The target is a hydrogenase maturation protease from Pseudomonadota.

Target sequence: MSVVVFAVGNPSRGDDALGPLLMAGLEQQARPGVHLVSDFQLQIEHALDLEGHQLALFIDAGTGTPAPFDFREIGPAATRPVSSHALAPEAVLQVYADIQRRPPPAAFVLCVCGEDFRLGEGLSPAAERNLAAARGHLERCLEQADPACWRRYIDSLAASELST

Starting minibinder sequence: GEAERRARRSLERLVVVLRALARQEGVTDEQTDARVAQIKRENGTVPAQYQPVLRIVQALLAAKHA

Here is the predicted structure of the unmutated complex.
């Protein structure tokens, strides 16, 4: 199954480097069937990068994100941006649906919890722990690049939160 | 240089998407191209500065949902 992975963030702004750091790891692995797209922020032309893939993953970072990360399925929507980046992934999916006149690939967001996005700072200690957890989850997802598997992971994560 | 070439390719891809969206609202490719050229002229090269063009897309999407 072909998957496209988007990673957004500014590597020079502290914990906003979390997405770029995960992407750098993926670039080293050269996984078959995994197409990688990096940018400081999402743009509407990223809708073109969805073509030909059955699955999409958007990697981001946020200070309002539950630790260690949030993992959720998303759909197309003309929504206001709510992250530090101008364009939301849901809007990119909506642009795809509009221009191709068909549903976009099944799409998910992996948002890593960050604490400090100040310019010139390295990762916070909490962000290092969150990155390690997110990397493990990302690797599991890409080993089983299948929407049904990823939906089960969401259910498993939700059940674990209720238990603790 | 490299940044300018990357920005030019990104703008070309952006124009493809803008035309497709604008056609849904009855806007011709020529009208879309003219507006993009005006924005580029007023703002210079537009690699990470897609904000004026994004507002065009946002307005078109809002009109679609109205």
């Amino acid at each position: 199954m072909s998957v496209v992975v988007f990673a957004v963030g500014n590597p020079s702004r502290g914990d906003d480097a979390l997405g770029p750091l995960l992407m750098a790891g993926l670039e080293q692995q050269a996984r078959p069937g995994v197409h990688l797209v990096s940018d400081f922020q999402l743009q509407i032309e990223h809708a073109l990068d969805l073509e030909g893939h059955q699955l999409a993953l958007f990697i981001d970072a946020g200070t309002g994100t539950p630790a260690p990360f949030d993992f959720r399925e998303i759909g197309p929507a003309a929504t206001r941006p709510v992250s530090s980046h101008a364009l939301a992934p849901e809007a990119v999916l909506q642009v795809y649906a509009d221009i191709q006149r068909r549903p976009p690939p099944a799409a998910f967001v992996l948002c890593v919890c960050g604490e400090d996005f100040r310019l010139g700072e390295g990762l916070s200690p909490a962000a290092e722990r969150n990155l390690a957890a997110a990397r493990g989850h990302l690797e599991r997802c890409l080993e089983q690049a299948d929407p049904a598997c990823w939906r089960r992971y969401i259910d498993s994560l939700a059940a674990s939160e209720l238990s603790t | 240089g490299e940044a300018e070439r990357r920005a030019r390719r990104s703008l070309e891809r952006l124009v493809v998407v803008l035309r497709a969206l604008a056609r849904q609202e009855g806007v011709t490719d020529e009208q879309t191209d003219a507006r993009v050229a005006q924005i580029k002229r007023e703002n210079g090269t537009v690699p990470a500065q897609y904000q004026p063009v994004l507002r065009i897309v946002q307005a078109l999407l809002a009109a679609k949902h109205a």

Nothing here rests on measurement: every structure and every effect on binding is a prediction.

## Positions 13 and 21

The first variant puts methionine in place of Arg13 and aspartate in place of Leu21, both on the binder's first helix. Arg13 forms a salt bridge with target Asp49, hydrogen-bonds to the Glu45 backbone and packs against Glu45 and Leu48, while Leu21 rests on target Ile99. In the prediction, the pair appears to compromise binding. No reliable pose emerges, plausibly because a charge pair is lost and a carboxylate meets a hydrophobic surface.

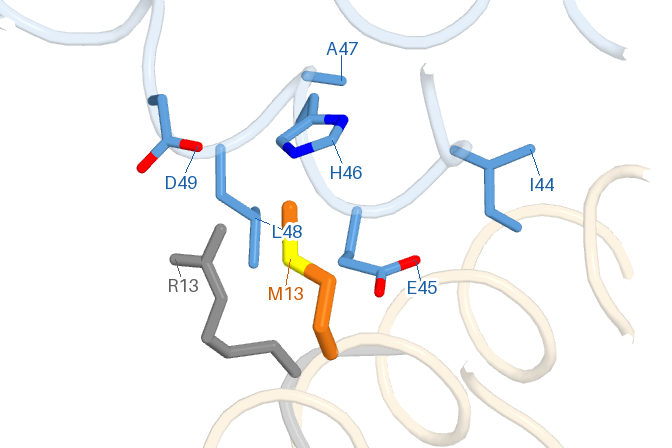
Methionine in place of Arg13, overlaid on the earlier pose near target Glu45, Leu48 and Asp49, with the old side chain gray, the new orange and target residues blue. Only one of the repeated predictions is pictured each time, with dashes for its possible hydrogen bonds; the discussion ignores those that don't recur across predictions.

## Positions 24 and 34

Leucine goes in place of Gln24, which hydrogen-bonds to the backbone of target Asp98, and arginine in place of Ala34, which has no stable target contact. This variant is predicted to bind better and becomes the running best. The pose shifts and Leu24 packs against Asp98, while Arg34 stays off the interface. Neither mutation can be credited alone.

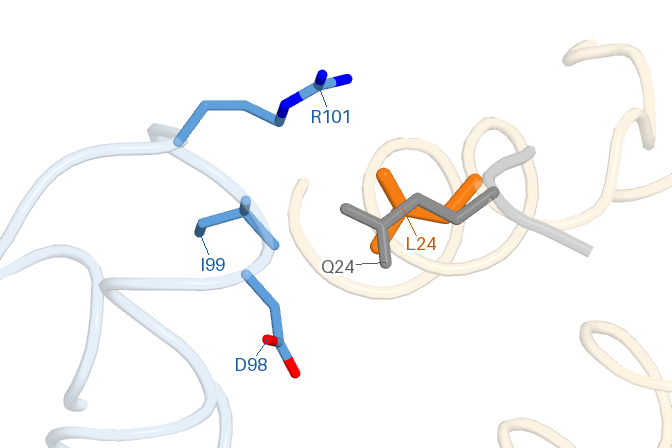
Leucine in place of Gln24, beside target Asp98, Ile99 and Arg101.

## Positions 10, 13 and 24

This variant has asparagine in place of Ser10, tyrosine in place of Arg13 and alanine in place of Leu24. Ser10 and Arg13 hydrogen-bond to target Glu45, and Leu24 meets target Asp98. The binder shows a large loss in predicted affinity relative to the running best. Its placement becomes uncertain, perhaps because both ends of the helix's contact surface are disturbed together.

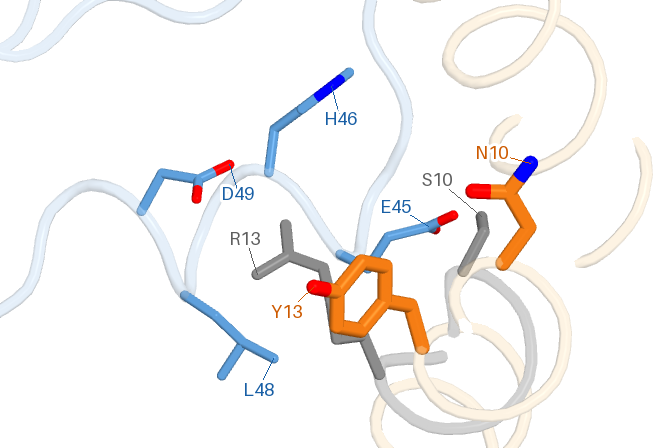
Tyrosine in place of Arg13 and asparagine in place of Ser10, overlaid on the earlier pose near target Glu45 and Asp49.

## Positions 10, 55 and 56

Proline goes in place of Ser10, tyrosine in place of Arg55 and threonine in place of Ile56. Ser10 hydrogen-bonds to target Glu45; on the third helix, Arg55 forms a salt bridge with that glutamate and Ile56 grazes target Ser83. The binder's modelled hold is essentially unchanged, so the running best stands. Pro10 only brushes Glu45, and Tyr55 and Thr56 lack lasting contacts. The pose shifts and binder Leu18 gains target Ile44, possibly offsetting the losses.

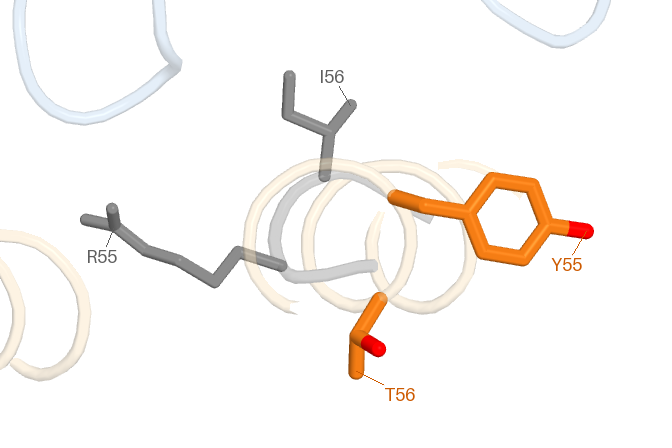
Threonine in place of Ile56 and tyrosine in place of Arg55, with the old binder overlaid on the new pose and no target residue near enough to draw.

## Positions 14, 16 and 55

Phenylalanine goes in place of both Leu14 and Val16, which pack against target Ile44 and Leu48 respectively, and lysine in place of Arg55, the partner of target Glu45. By prediction, these mutations severely compromise binding. The binder finds no dependable position, and the aromatic rings may be too bulky for this surface.

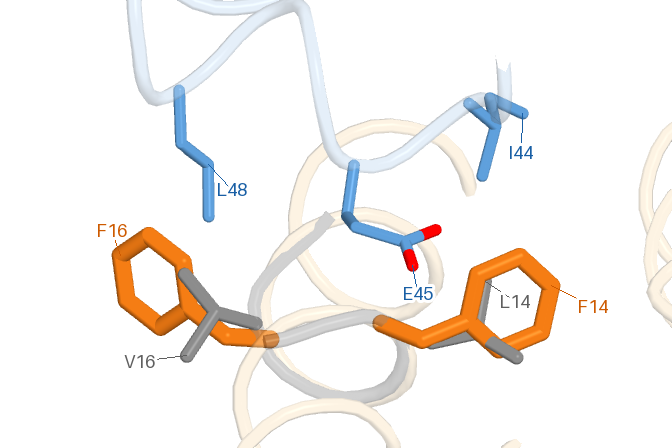
Phenylalanine in place of Leu14 and Val16, near target Ile44, Glu45 and Leu48.

## Positions 20, 28 and 52

Here proline stands in place of Ala20, serine in place of Thr28 and alanine in place of Pro52. Ala20 packs against target Ile99, Thr28 lies in a loop off the interface, and Pro52 skims target Gln43. The variant is predicted to bind far better and is kept.

Pro20 retains Ile99, while Ser28 and Ala52 have no consistent contact. As the pose shifts, binder Val17 trades target Ile44 for Ile99, binder Leu24 trades target Asp98 for Arg101, and binder Tyr50 takes over from Ser10 in hydrogen-bonding to target Glu45. Proline can bend a helix, so adding one and removing another may reseat the binder, although no mutation is isolated.

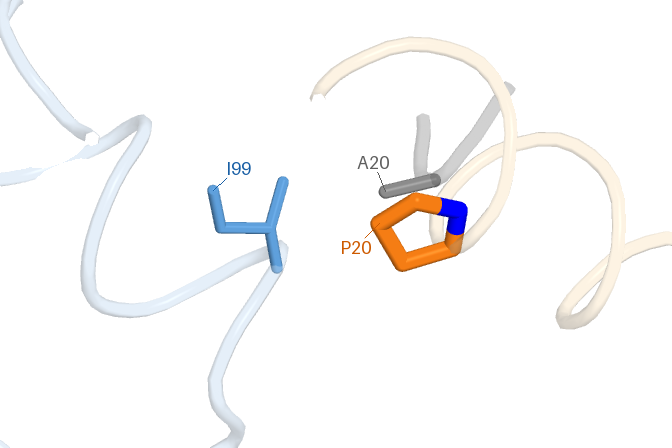
Proline in place of Ala20, beside target Ile99.

## Positions 13, 54 and 61

Tryptophan goes in place of Arg13, glutamate in place of Leu54 and tyrosine in place of Leu61. Arg13 pairs with target Asp49, Leu54 covers target Ile44, and Leu61 lies against target Val95 and Asp98. Predicted affinity falls far below that of the running best. Trp13 preserves packing but neither the salt bridge nor the hydrogen bond, and Glu54 only grazes the target. Tyr61 hydrogen-bonds to the target Thr79 backbone and packs against Gln94 and Val95, apparently too little compensation.

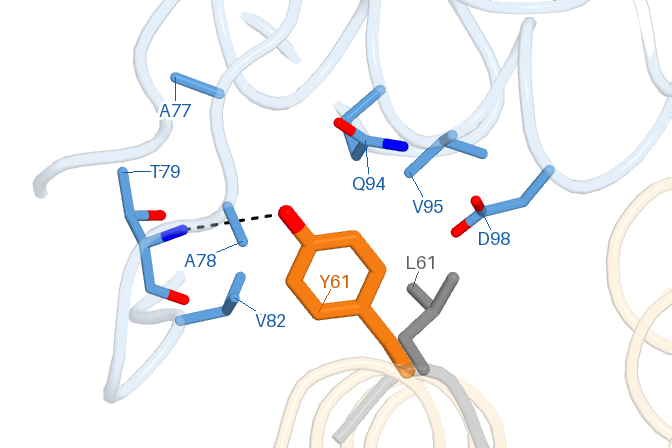
Tyrosine in place of Leu61, among target Thr79, Gln94, Val95 and Asp98.

## Positions 13, 24 and 54

The next variant carries leucine in place of Arg13, phenylalanine in place of Leu24 and alanine in place of Leu54, whose respective target partners include Asp49, Arg101 and Ile44. The binder's computed hold is weaker. Phe24 keeps Arg101, but Leu13 offers only packing and Ala54 scarcely reaches Ile44. New contacts from binder Leu21, Gln58 and His65 may soften the loss.

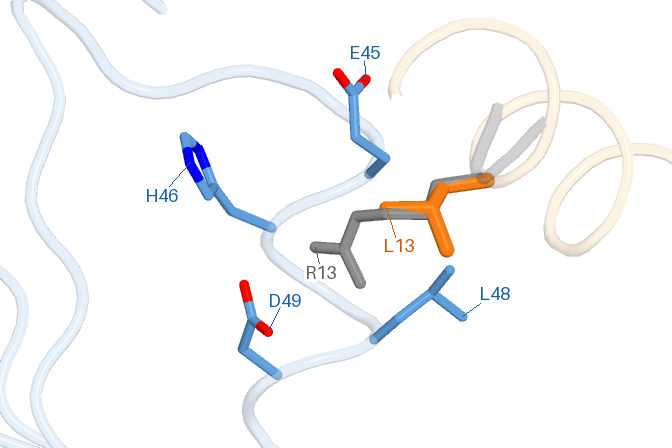
Leucine in place of Arg13, near target Glu45, Leu48 and Asp49.

## Positions 17 and 65

Glutamate goes in place of Val17, which packs against target Glu45, Leu48 and Ile99, and arginine in place of His65, which meets target Ala78 and Gln94 and hydrogen-bonds to Asp98. In the model, the pair appears to impair binding greatly. No trustworthy pose results; Glu17 would probably bury a charge beside the target's own Glu45.

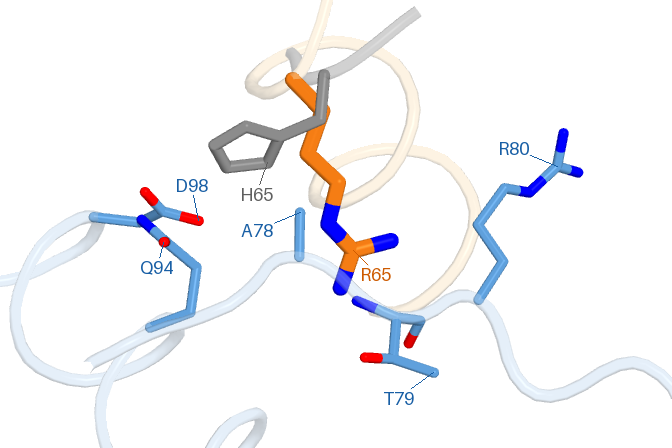
Arginine in place of His65, overlaid on the earlier pose near target Ala78, Gln94 and Asp98.

## Positions 13, 24 and 64

This variant places glutamate in place of both Arg13 and Lys64, and tyrosine in place of Leu24. The original residues meet target Asp49, Asp98 and Arg101 respectively. It is predicted to bind far worse and is dropped. In a shifted pose, Tyr24 keeps Arg101 and Glu64 forms a salt bridge with it, but Glu64 also approaches the like-charged Asp98. Glu13 loses arginine's polar bonds, and its charge probably suits this acidic patch poorly.

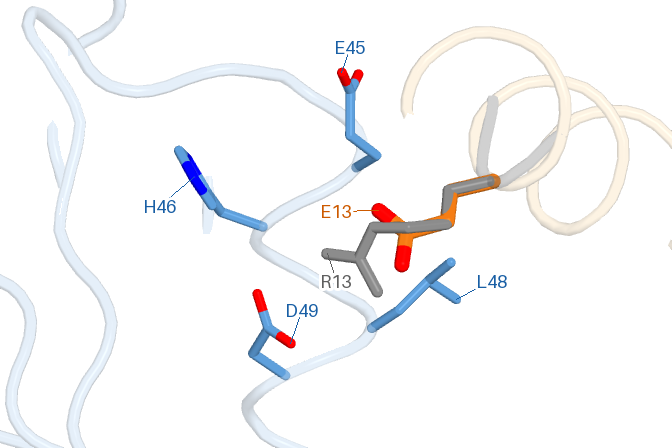
Glutamate in place of Arg13, near target Glu45 and Asp49.

## Positions 9, 37 and 54

Isoleucine goes in place of Arg9 and aspartate in place of Ala37, both off the interface, with asparagine in place of Leu54, which covers target Ile44. Predicted affinity is about level with the running best, which is retained. Ile9 and Asp37 remain clear of the target, and Asn54 hardly meets Ile44. Binder Gln58 now packs there, suggesting that a neighbour can share this role.

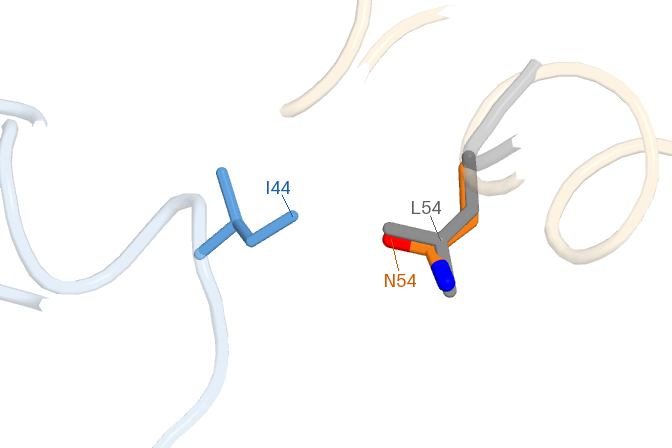
Asparagine in place of Leu54, beside target Ile44.

## Positions 13, 17 and 54

The mutations are lysine in place of Arg13, isoleucine in place of Val17 and phenylalanine in place of Leu54. Arg13 pairs with target Asp49, Val17 spans target Glu45, Leu48 and Ile99, and Leu54 meets target Ile44. The modelled hold is much weaker. Ile17 additionally reaches Ile44 and Val95, and Phe54 keeps Ile44, but Lys13 makes neither of arginine's polar bonds. Positive charge alone seems insufficient, though the larger hydrophobic residues could also contribute.

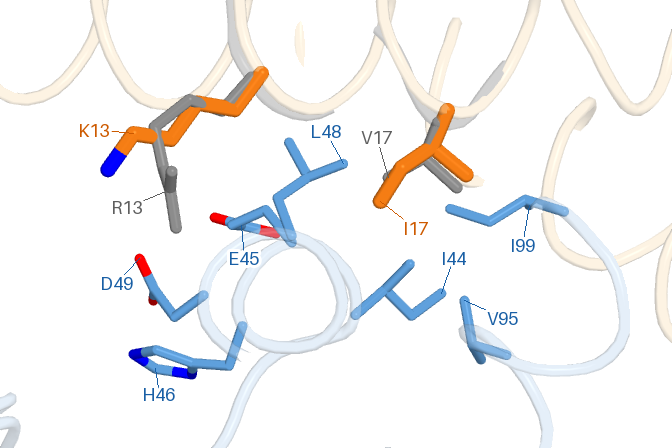
Isoleucine in place of Val17 and lysine in place of Arg13, near target Ile44, Glu45, Asp49 and Ile99.

## Positions 22, 24 and 25

Arginine goes in place of Ala22, glutamine in place of Leu24 and leucine in place of Glu25. Only Leu24 has a steady target contact, with Arg101. By prediction, the combination boosts binding, and it becomes the running best. Gln24 keeps Arg101 and regains its hydrogen bond to the target Asp98 backbone, while Arg22 and Leu25 stay off the interface. Leucine accompanied an earlier gain, so any advantage of glutamine probably depends on the pose.

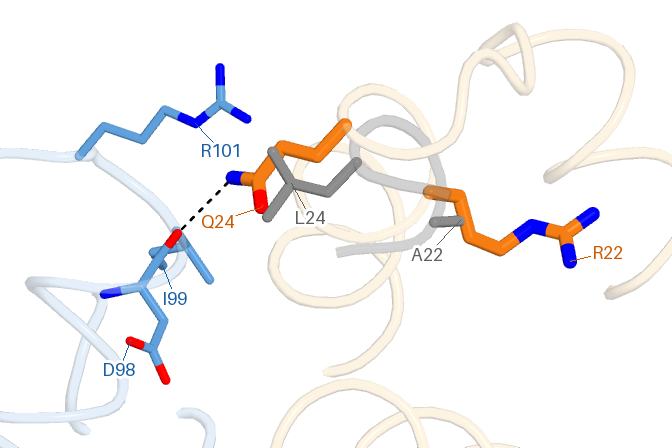
Glutamine in place of Leu24 and arginine in place of Ala22, with target Asp98, Ile99 and Arg101.

## Positions 14 and 65

Aspartate goes in place of both Leu14, which packs against target Ile44, and His65, which hydrogen-bonds to target Asp98. The variant is expected to bind far worse and is discarded. Its pose is unresolved, plausibly because one carboxylate faces a hydrophobic residue and the other an acid.

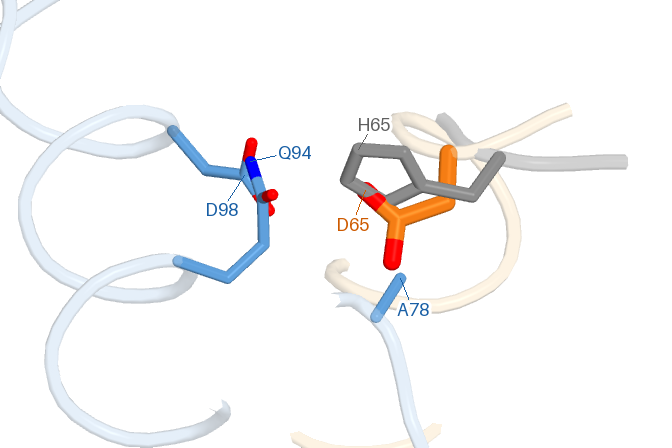
Aspartate in place of His65, overlaid on the earlier pose near target Ala78, Gln94 and Asp98.

## Positions 13, 17 and 21

Tyrosine stands in place of both Arg13 and Leu21, and asparagine in place of Val17. These positions run along one helical face, from target Asp49 past Leu48 to Ile99. The binder suffers a large predicted loss in affinity. It cannot be placed reliably, probably because the salt bridge and hydrophobic packing are disrupted together.

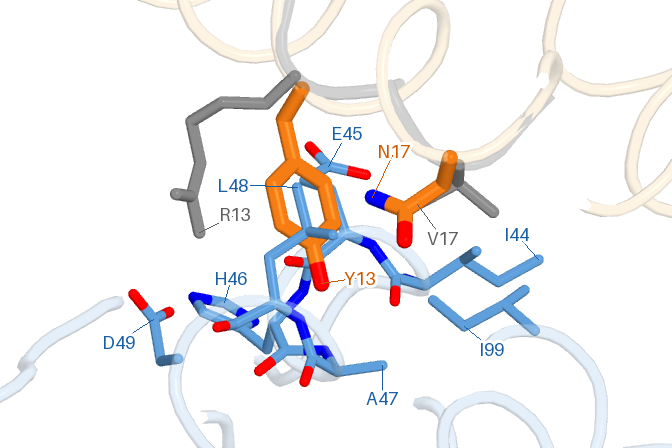
Tyrosine in place of Arg13 and asparagine in place of Val17, overlaid on the earlier pose near target Glu45, Leu48, Asp49 and Ile99.

## Positions 24, 57 and 64

Leucine goes in place of Gln24, phenylalanine in place of Val57 and glycine in place of Lys64. Gln24 and Lys64 both engage target Asp98, and Val57 meets target Ile44. The computed hold is far weaker. Phe57 adds target Val95, but Leu24 keeps only target Arg101, Gly64 loses contact, and binder Leu21 leaves target Ile99. Weaker engagement around Asp98 is a likely cause, and glycine may also loosen the helix.

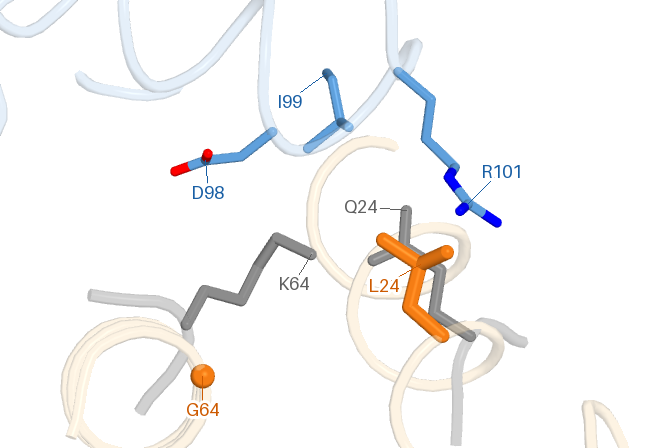
Leucine in place of Gln24 and glycine in place of Lys64, near target Asp98, Ile99 and Arg101.

## Positions 13 and 16

This variant has leucine in place of Arg13, the partner of target Asp49, and tryptophan in place of Val16, which rests on target Leu48. In the prediction, binding appears severely compromised. No credible pose remains. Since Leu13 allowed one earlier, the bulk of Trp16 may add to the damage.

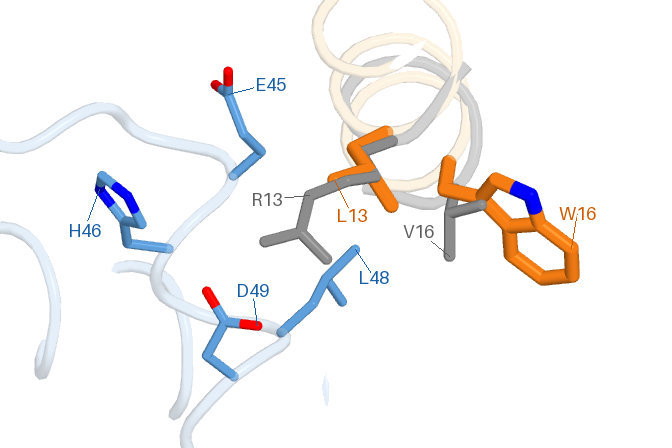
Leucine in place of Arg13 and tryptophan in place of Val16, near target Glu45, Leu48 and Asp49.

## Positions 14, 20 and 24

Valine goes in place of Leu14, phenylalanine in place of Pro20 and leucine in place of Gln24, whose respective target partners include Ile44, Ile99 and the Asp98 backbone. The variant is predicted to bind worse and is set aside. Phe20 extends to target Gln100, but Val14 loses Ile44 and Leu24 lacks the hydrogen bond, losses that may outweigh the added packing.

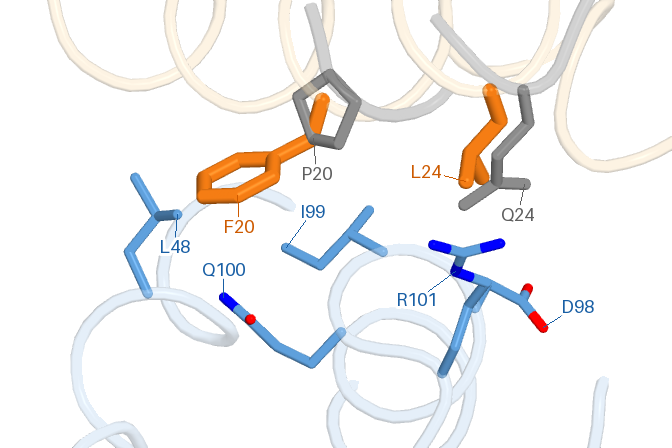
Leucine in place of Gln24 and phenylalanine in place of Pro20, near target Asp98, Ile99, Gln100 and Arg101.

## The resulting design

The best design carries Pro20, Arg22, Leu25, Ser28, Arg34 and Ala52, with Gln24 restored. It is predicted to bind far better than the starting design, through a confidently modelled interface.

Final sequence: GEAERRARRSLERLVVVLRPLRRQLGVSDEQTDRRVAQIKRENGTVPAQYQAVLRIVQALLAAKHA

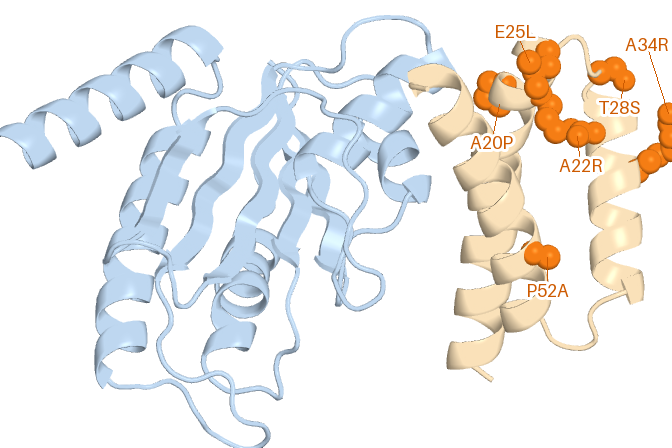
The final complex, with the target pale blue, the binder pale orange and side chains that differ from the start as orange spheres.

The predictions favor arginine at binder position 13, bonding to target Asp49 and the Glu45 backbone, with binder Tyr50 also engaging Glu45. Every variant lacking Arg13 fares worse, although each carries other mutations. Target Ile44, Leu48, Val95 and Ile99 appear to want modestly sized aliphatic side chains, supplied by binder Leu14, Val16, Val17, Pro20, Leu21, Leu54, Val57 and Leu61; position 54 also tolerates asparagine. Around target Asp98, the favored design uses polar or basic residues: binder Gln24, Lys64 and His65.

The predictions argue against acidic residues facing the target's hydrophobic patch or its carboxylates, and against aromatic bulk at binder positions 14 and 16. Added contacts alone do not ensure a predicted gain, and the largest accompanies a shift in how the binder sits on the target.